The target, a WG repeat-containing protein from an unclassified Leptolyngbya (possibly a single domain of it): MPVTATKDIAIDESGYVRDYGTIMGQIDSSGYVRDAYGSIVGRIDSVGYVRSADDAIIGQLDSSGYIRNSDGSIVAQIDSSGYLRDGSGNRVTSNPVSPNLALFLTFFQ

The starting binder, a nanobody numbered sequentially along its chain: EVQLVESGGGLVQAGGSLRLSCVASGIIVSNHDLAWYRQPPGNERDWVATIIGIMIYYADSVKGRFTVSRDNAKNTLYLQMNSLEPEDTATYYCWDYNNQIWGQGTLVTVSS

Modelled complex:
Amino acid sequence: MPVTATKDIAIDESGYVRDYGTIMGQIDSSGYVRDAYGSIVGRIDSVGYVRSADDAIIGQLDSSGYIRNSDGSIVAQIDSSGYLRDGSGNRVTSNPVSPNLALFLTFFQ
Amino acid sequence: EVQLVESGGGLVQAGGSLRLSCVASGIIVSNHDLAWYRQPPGNERDWVATIIGIMIYYADSVKGRFTVSRDNAKNTLYLQMNSLEPEDTATYYCWDYNNQIWGQGTLVTVSS
Repeated sequence: MPVTATKDIAIDESGYVRDYGTIMGQIDSSGYVRDAYGSIVGRIDSVGYVRSADDAIIGQLDSSGYIRNSDGSIVAQIDSSGYLRDGSGNRVTSNPVSPNLALFLTFFQ
Repeated sequence: EVQLVESGGGLVQAGGSLRLSCVASGIIVSNHDLAWYRQPPGNERDWVATIIGIMIYYADSVKGRFTVSRDNAKNTLYLQMNSLEPEDTATYYCWDYNNQIWGQGTLVTVSS
């Protein structure tokens, strides 16, 4: 039987997102999101809106911890204990996540 | 070595106030994404508040009663807790999202 494992993913103080040490991307101090190759793929603003590289809104984190795509449907959630849950309600991280990391994992991985 | 050490917990009556401290070493608190969590007896840890840069986010249950602040000179994160309720009884933990490190916790007991 396969064992479902939560991800051990962290974001360092320079904004690098790592999965067991492997760089997945970066969120810089201005909110620009880069993939593992360094290309800008989007932006996360300070109020929780997520934009594509074309500046289109593709998602939002609301004040209740729900993460919504552009049509308003819920696609993920930061739960009351700070863990990221997917659209089926399963926890997918092994540690509490910051808003920026939750949005990266939802929209840019 | 990164360490977070909480203090300031204790016994307080409902309606009272308490200030918790999280003294950090091995990091600079103004450069890190930090949070307060709490664990009520017999329960999982609950998120209380998060500070990222200048942005501060609060759980609905504590909005208006709790305030997070930093003192960069003392490398310390604070949680000011006012209008305490028995439901606020918990061990309070400081969390560093960037290093994924918990503090040891400080117990707050709110009696009616």

The site spans target strands and loops. The binder's CDR3 lies along target Asn95 to Ser98 and reaches Ile9 to Glu13, CDR2 meets target Ser46 and Pro99, and the framework hydrogen-bonds to target Ser80 and Ser81. Every structure and every verdict on binding here comes from computation, not experiment. Each variant is compared with the reference, the best design so far, and all substitutions are in the binder.

The first variant combines D33H, I52V and Y97L. Asp33 in CDR1 has no steady contact, Ile52 in CDR2 rests on target Pro99, and Tyr97 in CDR3 covers target Pro96, Val97 and Ser98. The set is predicted to diminish binding sharply. It yields no reliable pose, so contacts cannot explain the loss.

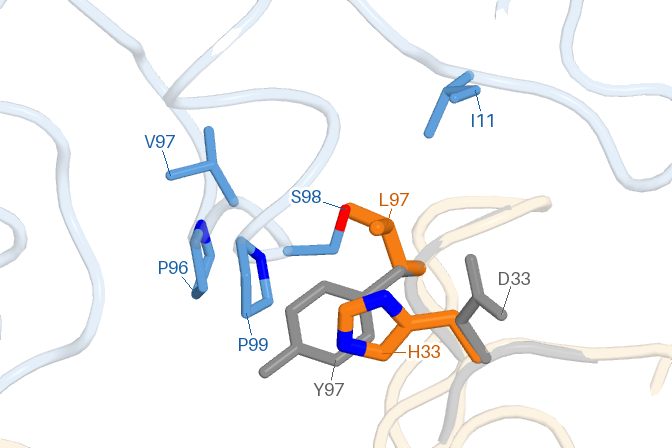
Y97L and D33H laid onto the earlier pose near target Ile11 and Pro96 to Pro99, with old side chains gray, new ones orange and target residues blue. Throughout, dashed lines are the polar contacts of just the one model drawn; only those that persist from model to model count as bonds in the text.

Y57W, W95F and N98R come next. Tyr57 in CDR2 hydrogen-bonds to the target's Ser46 backbone; in CDR3, Trp95 touches target Asn95 and Pro96, while Asn98 bonds to the target backbone at Ile11 and Asp12. Together they are predicted to diminish binding greatly. Trp57 meets target Val47, Gly48, Leu61 and Pro99, Phe95 keeps only Pro96, and Arg98 forms a salt bridge with target Glu13. These gains may not repay the lost hydrogen bonds to the backbone.

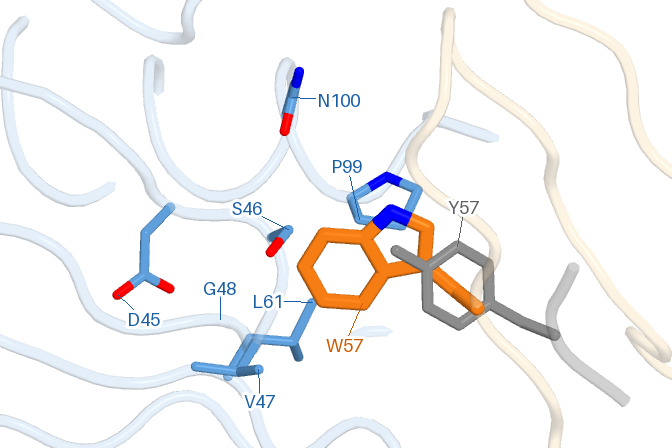
Y57W with target Ser46, Val47, Gly48, Leu61 and Pro99.

N31D, I52D and G53Q alter CDR1 and CDR2, where Asn31 grazes target Glu13, Ile52 contacts target Pro99 and Gly53 has no steady partner. This variant is predicted to boost binding and becomes the reference. Asp31 still only grazes Glu13, but Asp52 meets target Ser98 and hydrogen-bonds to the Asn100 backbone, Gln53 reaches target Ser29, and binder Ile54 settles against target Gly31 and Ile44. A better-seated CDR2 is a plausible reason, though no substitution can be credited alone.

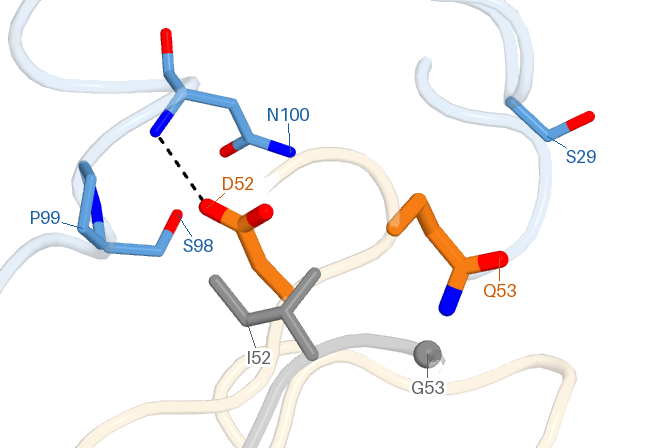
I52D and G53Q with target Ser29, Ser98, Pro99 and Asn100.

Y97S removes the ring lying across target Pro96 to Ser98. It is predicted to diminish binding. Ser97 only brushes target Ser98, although lost contact area need not be the cause.

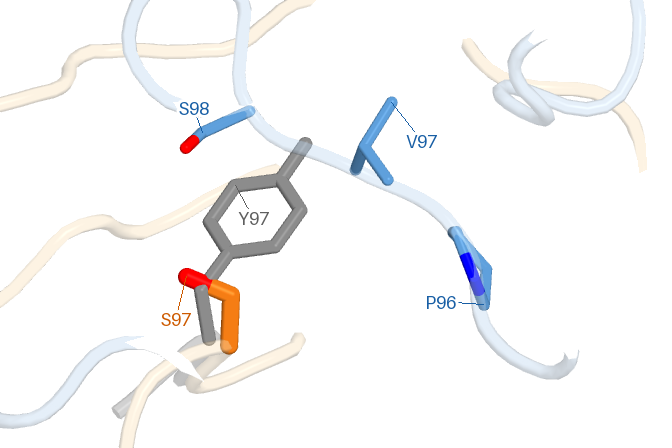
Y97S with target Pro96, Val97 and Ser98.

I54Q, Y57P and Q100I are tried together. Ile54 touches target Gly31, Ile44, Asp45 and Asn100. Tyr57 now lies against target Leu61, Ser63, Gly65 and Pro99, bonding to the Asp62 and Gly65 backbone, and Gln100 in CDR3 touches target Asn95. The combination is predicted to diminish binding. Gln54 gains hydrogen bonds to target Asp28 and Asn100, and Ile100 stays against target Asn95, but Pro57 retains only Pro99. Uncovering target Leu61 may contribute.

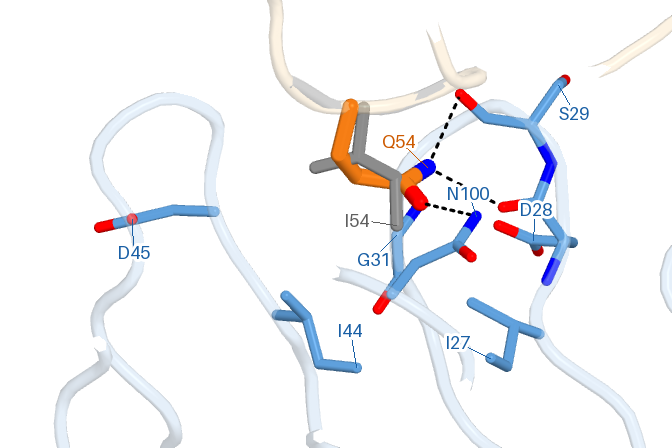
I54Q with target Asp28, Gly31, Ile44, Asp45 and Asn100.

W95M replaces a tryptophan that has no steady target contact in this reference. Predicted binding is essentially unchanged, and the reference stays. Met95 finds no partner either, suggesting that the ring contributes little here.

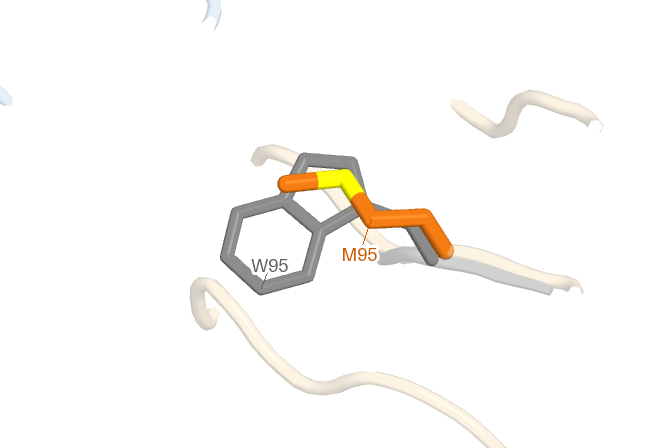
W95M, with no target residue close enough to be drawn.

T50I changes a CDR2 residue resting against target Pro99. The substitution is predicted to boost binding and is carried forward. Ile50 keeps that contact, while binder Tyr37 and Asp46 gain contacts with target Ser81 and Ser80, respectively. Trading a hydroxyl for more hydrocarbon probably suits the nonpolar proline ring.

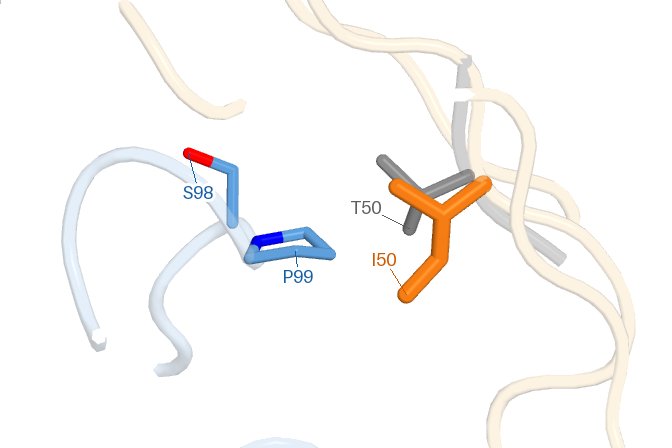
T50I with target Ser98 and Pro99.

W95F, Y97L and Q100E all fall in CDR3, where Trp95 now touches target Pro96, Tyr97 spans target Pro96 to Ser98, and Gln100 meets target Asn95. The trio is predicted to diminish binding. Each new residue keeps those partners, but binder Asn98 loses its hydrogen bond to the target's Asp12 backbone, which may reflect a less well seated loop.

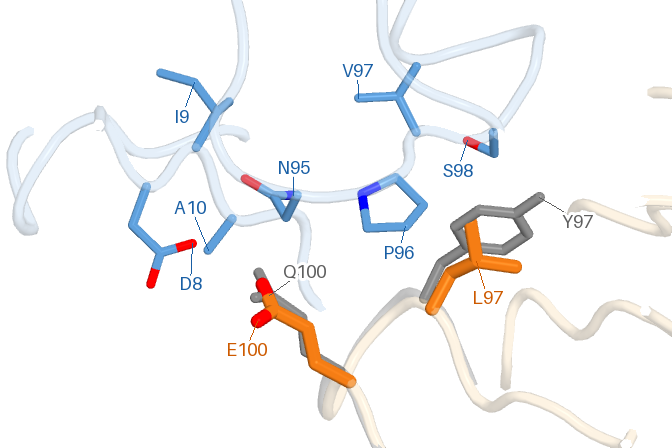
Y97L and Q100E with target Ile9, Ala10 and Asn95 to Ser98.

Y97G strips away the whole side chain covering target Pro96 to Ser98. Predicted binding holds about level, so the reference stands. Gly97 makes no steady contact, yet binder Ile50 reaches target Ser98, Trp95 reaches target Val97, and Gln100 bonds to the target's Pro96 backbone. Neighbours apparently compensate, so lost ring contact alone cannot account for the serine result.

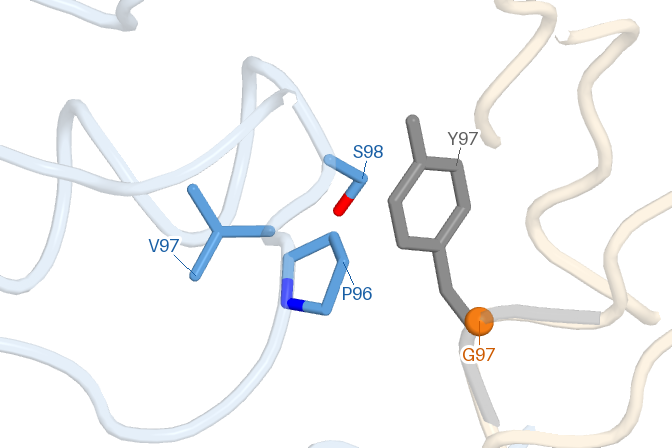
Y97G with target Pro96, Val97 and Ser98.

Y97W puts a larger ring in place of the tyrosine on the same target stretch. A steep drop in binding is predicted. Trp97 keeps all three partners and adds hydrogen bonds to the target backbone at Pro96 and Val97, so its contacts do not explain the outcome.

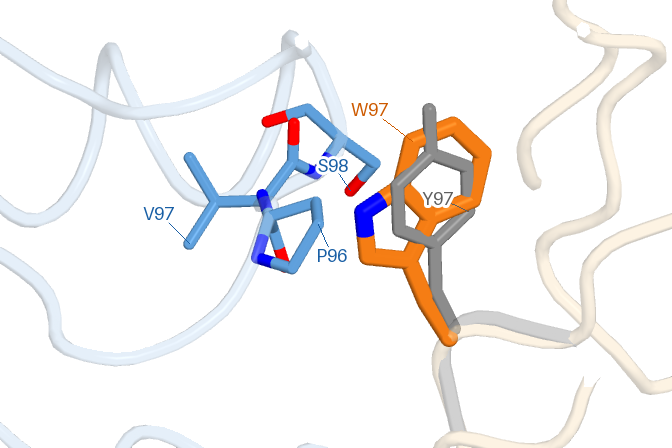
Y97W with target Pro96, Val97 and Ser98.

Y97D brings a negative charge to where tyrosine meets target Pro96 to Ser98. This is predicted to diminish binding severely. Asp97 only skims that stretch and target Ile11 and Leu101, and framework hydrogen bonds to target Ser80 and Ser81 are lost. Glycine loses those bonds too, so the likelier cost is an unpaired carboxylate in largely nonpolar surroundings.

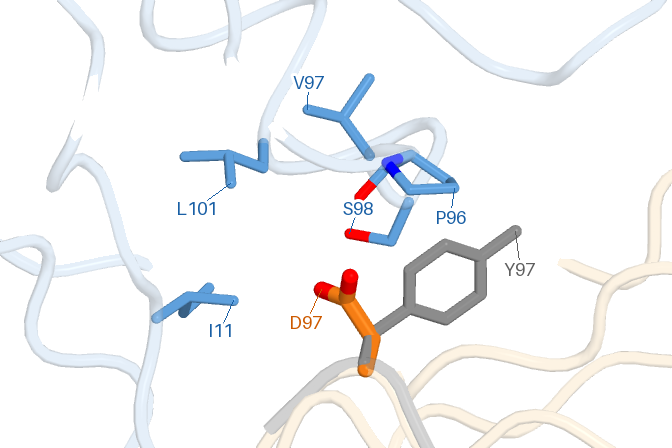
Y97D with target Ile11, Pro96 to Ser98 and Leu101.

D52T replaces the aspartate that touches target Asn100 and bonds to its backbone. The prediction shows no real change in binding, and Asp52 stays. Thr52 also hydrogen-bonds to Asn100, suggesting that a small polar group suffices without the charge.

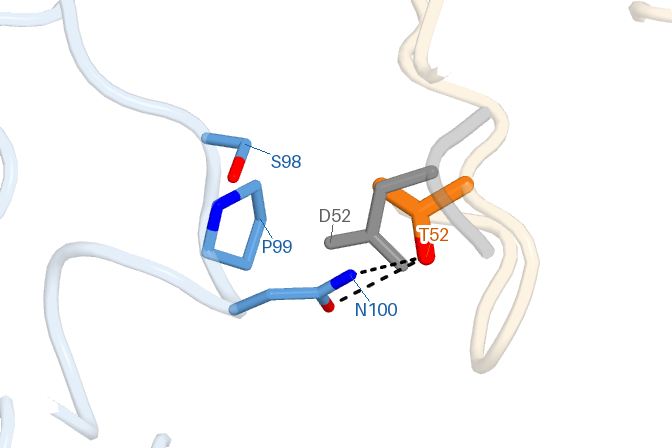
D52T with target Ser98, Pro99 and Asn100.

Q53H, M55T and Y97N form one variant. Gln53 brushes target Ser29 and Asn100, Met55 in CDR2 lies against target Ser46 and Pro99, and Tyr97 covers target Pro96 to Ser98. They are predicted to diminish binding greatly. The complex cannot be placed reliably, leaving the cause unresolved.

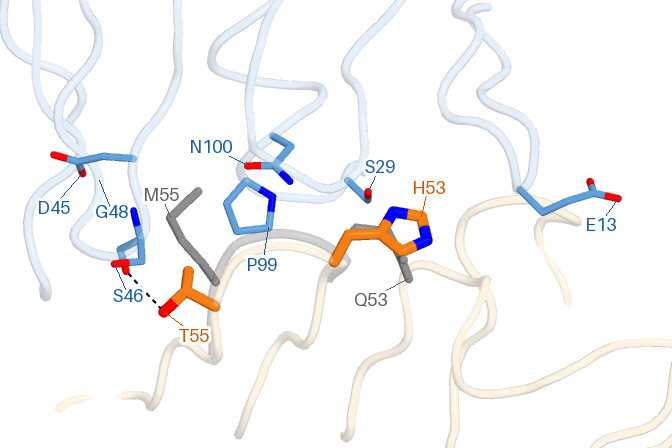
M55T and Q53H with target Ser29, Ser46, Gly48, Pro99 and Asn100.

D33G, I50P and Y57E follow. Asp33 lightly touches target Ile11, Ser98 and Asn100, Ile50 rests on target Pro99, and Tyr57 spans target Leu61 to Gly65 and Pro99. Modelled binding falls sharply, and no dependable pose emerges. Proline could distort the binder's strand, and glutamate may sit poorly near target Leu61 and Asp62, but neither effect is isolated.

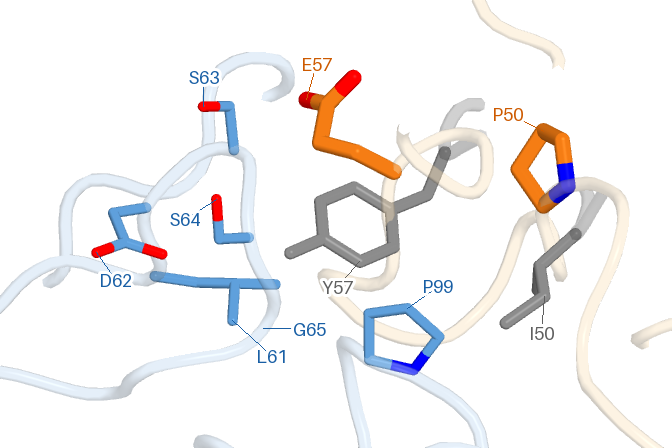
Y57E and I50P laid onto the earlier pose, with target Leu61 to Gly65 and Pro99.

D52M returns to the aspartate bonded to the target's Asn100 backbone. It is predicted to diminish binding. Met52 touches target Pro99 and Asn100 but makes no hydrogen bond. Since aspartate and threonine both make one, polar pairing seems to matter more here than added hydrocarbon.

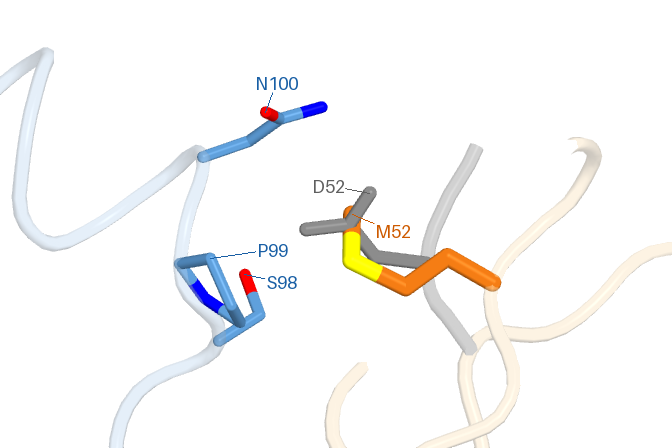
D52M with target Ser98, Pro99 and Asn100.

D31M, Y57D and N98R touch all three CDRs. Asp31 grazes target Glu13, Tyr57 covers the target patch around Leu61 and Pro99, and Asn98 bonds to the target backbone at Ile11 and Asp12. The set is predicted to diminish binding drastically. With no trustworthy pose, the loss cannot be traced to any one substitution.

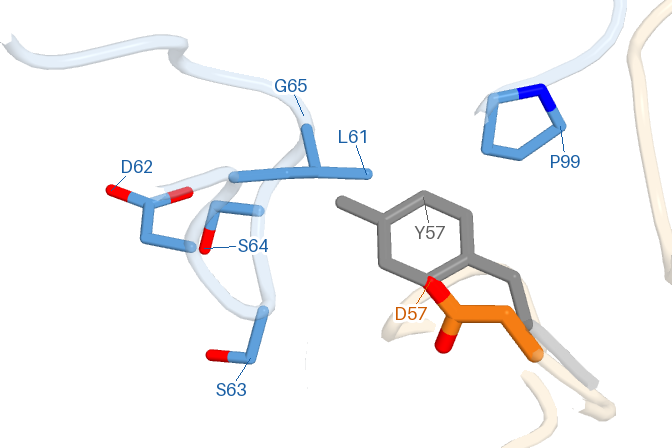
Y57D laid onto the earlier pose, with target Leu61 to Gly65 and Pro99.

Y57M changes only the tyrosine that touches target Leu61, Ser63, Gly65 and Pro99 and bonds to the Asp62 and Gly65 backbone. It is predicted to boost binding, giving a new reference. Met57 gives up both hydrogen bonds but keeps Leu61, Ser63 and Pro99, while binder Asp33 gains a bond to target Asn100. A flexible nonpolar chain may fit between the leucine and proline better than a rigid ring.

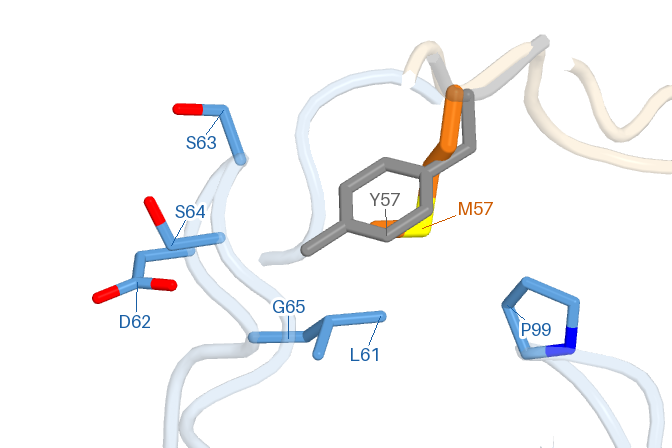
Y57M with target Leu61 to Gly65 and Pro99.

Y97K places a positive charge where tyrosine lies over target Pro96 to Ser98. The change is predicted to diminish binding. Lys97 hydrogen-bonds to target Asn95 and the Ile9 and Pro96 backbone and touches target Leu101, but binder Arg45 and Asp46 lose their bonds to target Ser81. The new bonds may not repay the cost of sheltering a charge from water.

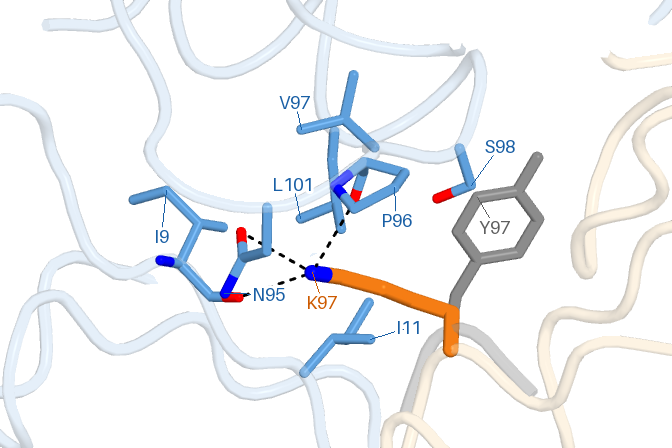
Y97K with target Ile9, Asn95 to Ser98 and Leu101.

I50Y, Y97N and Q100G are combined. Ile50 contacts target Pro99, Tyr97 covers target Pro96 to Ser98, and Gln100 hydrogen-bonds to target Asn95. Together they are predicted to diminish binding greatly. Tyr50 touches target Ser98 and Pro99, Asn97 contacts only Ser98, to which it hydrogen-bonds, and Gly100 has no steady partner. A looser CDR3 and crowding at binder position 50 are both possible causes.

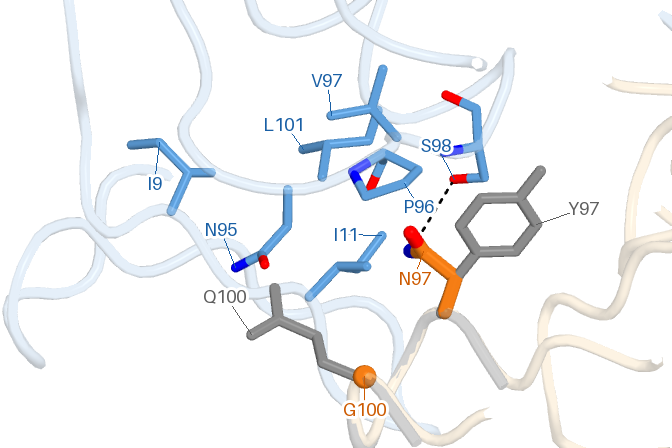
Y97N and Q100G with target Ile9, Ile11, Asn95 to Ser98 and Leu101.

The best design carries N31D, T50I, I52D, G53Q and Y57M, has a confidently modelled interface, and is predicted to bind far better than the start: EVQLVESGGGLVQAGGSLRLSCVASGIIVSDHDLAWYRQPPGNERDWVAIIDQIMIMYADSVKGRFTVSRDNAKNTLYLQMNSLEPEDTATYYCWDYNNQIWGQGTLVTVSS

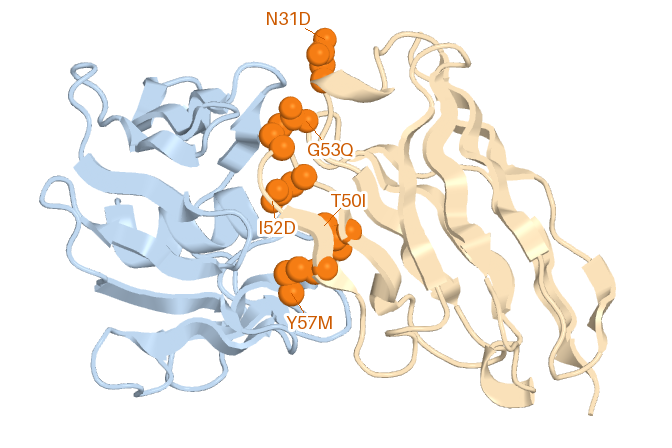
The whole final complex, with the target pale blue, the binder pale orange and side chains that differ from the start as orange spheres.

The predictions favor a binder that surrounds target Pro99 with medium-sized nonpolar side chains: isoleucine at binder position 50 and methionine at 57, the latter also covering target Leu61. Position 52 does best with a small polar residue, aspartate or threonine, that hydrogen-bonds to target Asn100; methionine fares worse there. Against target Pro96 to Ser98, tyrosine is the favored choice at binder position 97, matched only by glycine. Serine, lysine and especially tryptophan and aspartate are best avoided there, and extra hydrogen bonds do not by themselves signal improvement.

Other contacts seem worth preserving, though none is tested alone: binder Ile54 against target Gly31 and Ile44, Met55 against target Ser46 and Pro99, Asn98 on the target's Ile11 and Asp12 backbone, Gln100 on target Asn95, and the framework along target Ser80 and Ser81. Proline at binder position 50 or 57 and acidic residues at 57 appear only in combinations predicted to diminish binding, so they call for caution.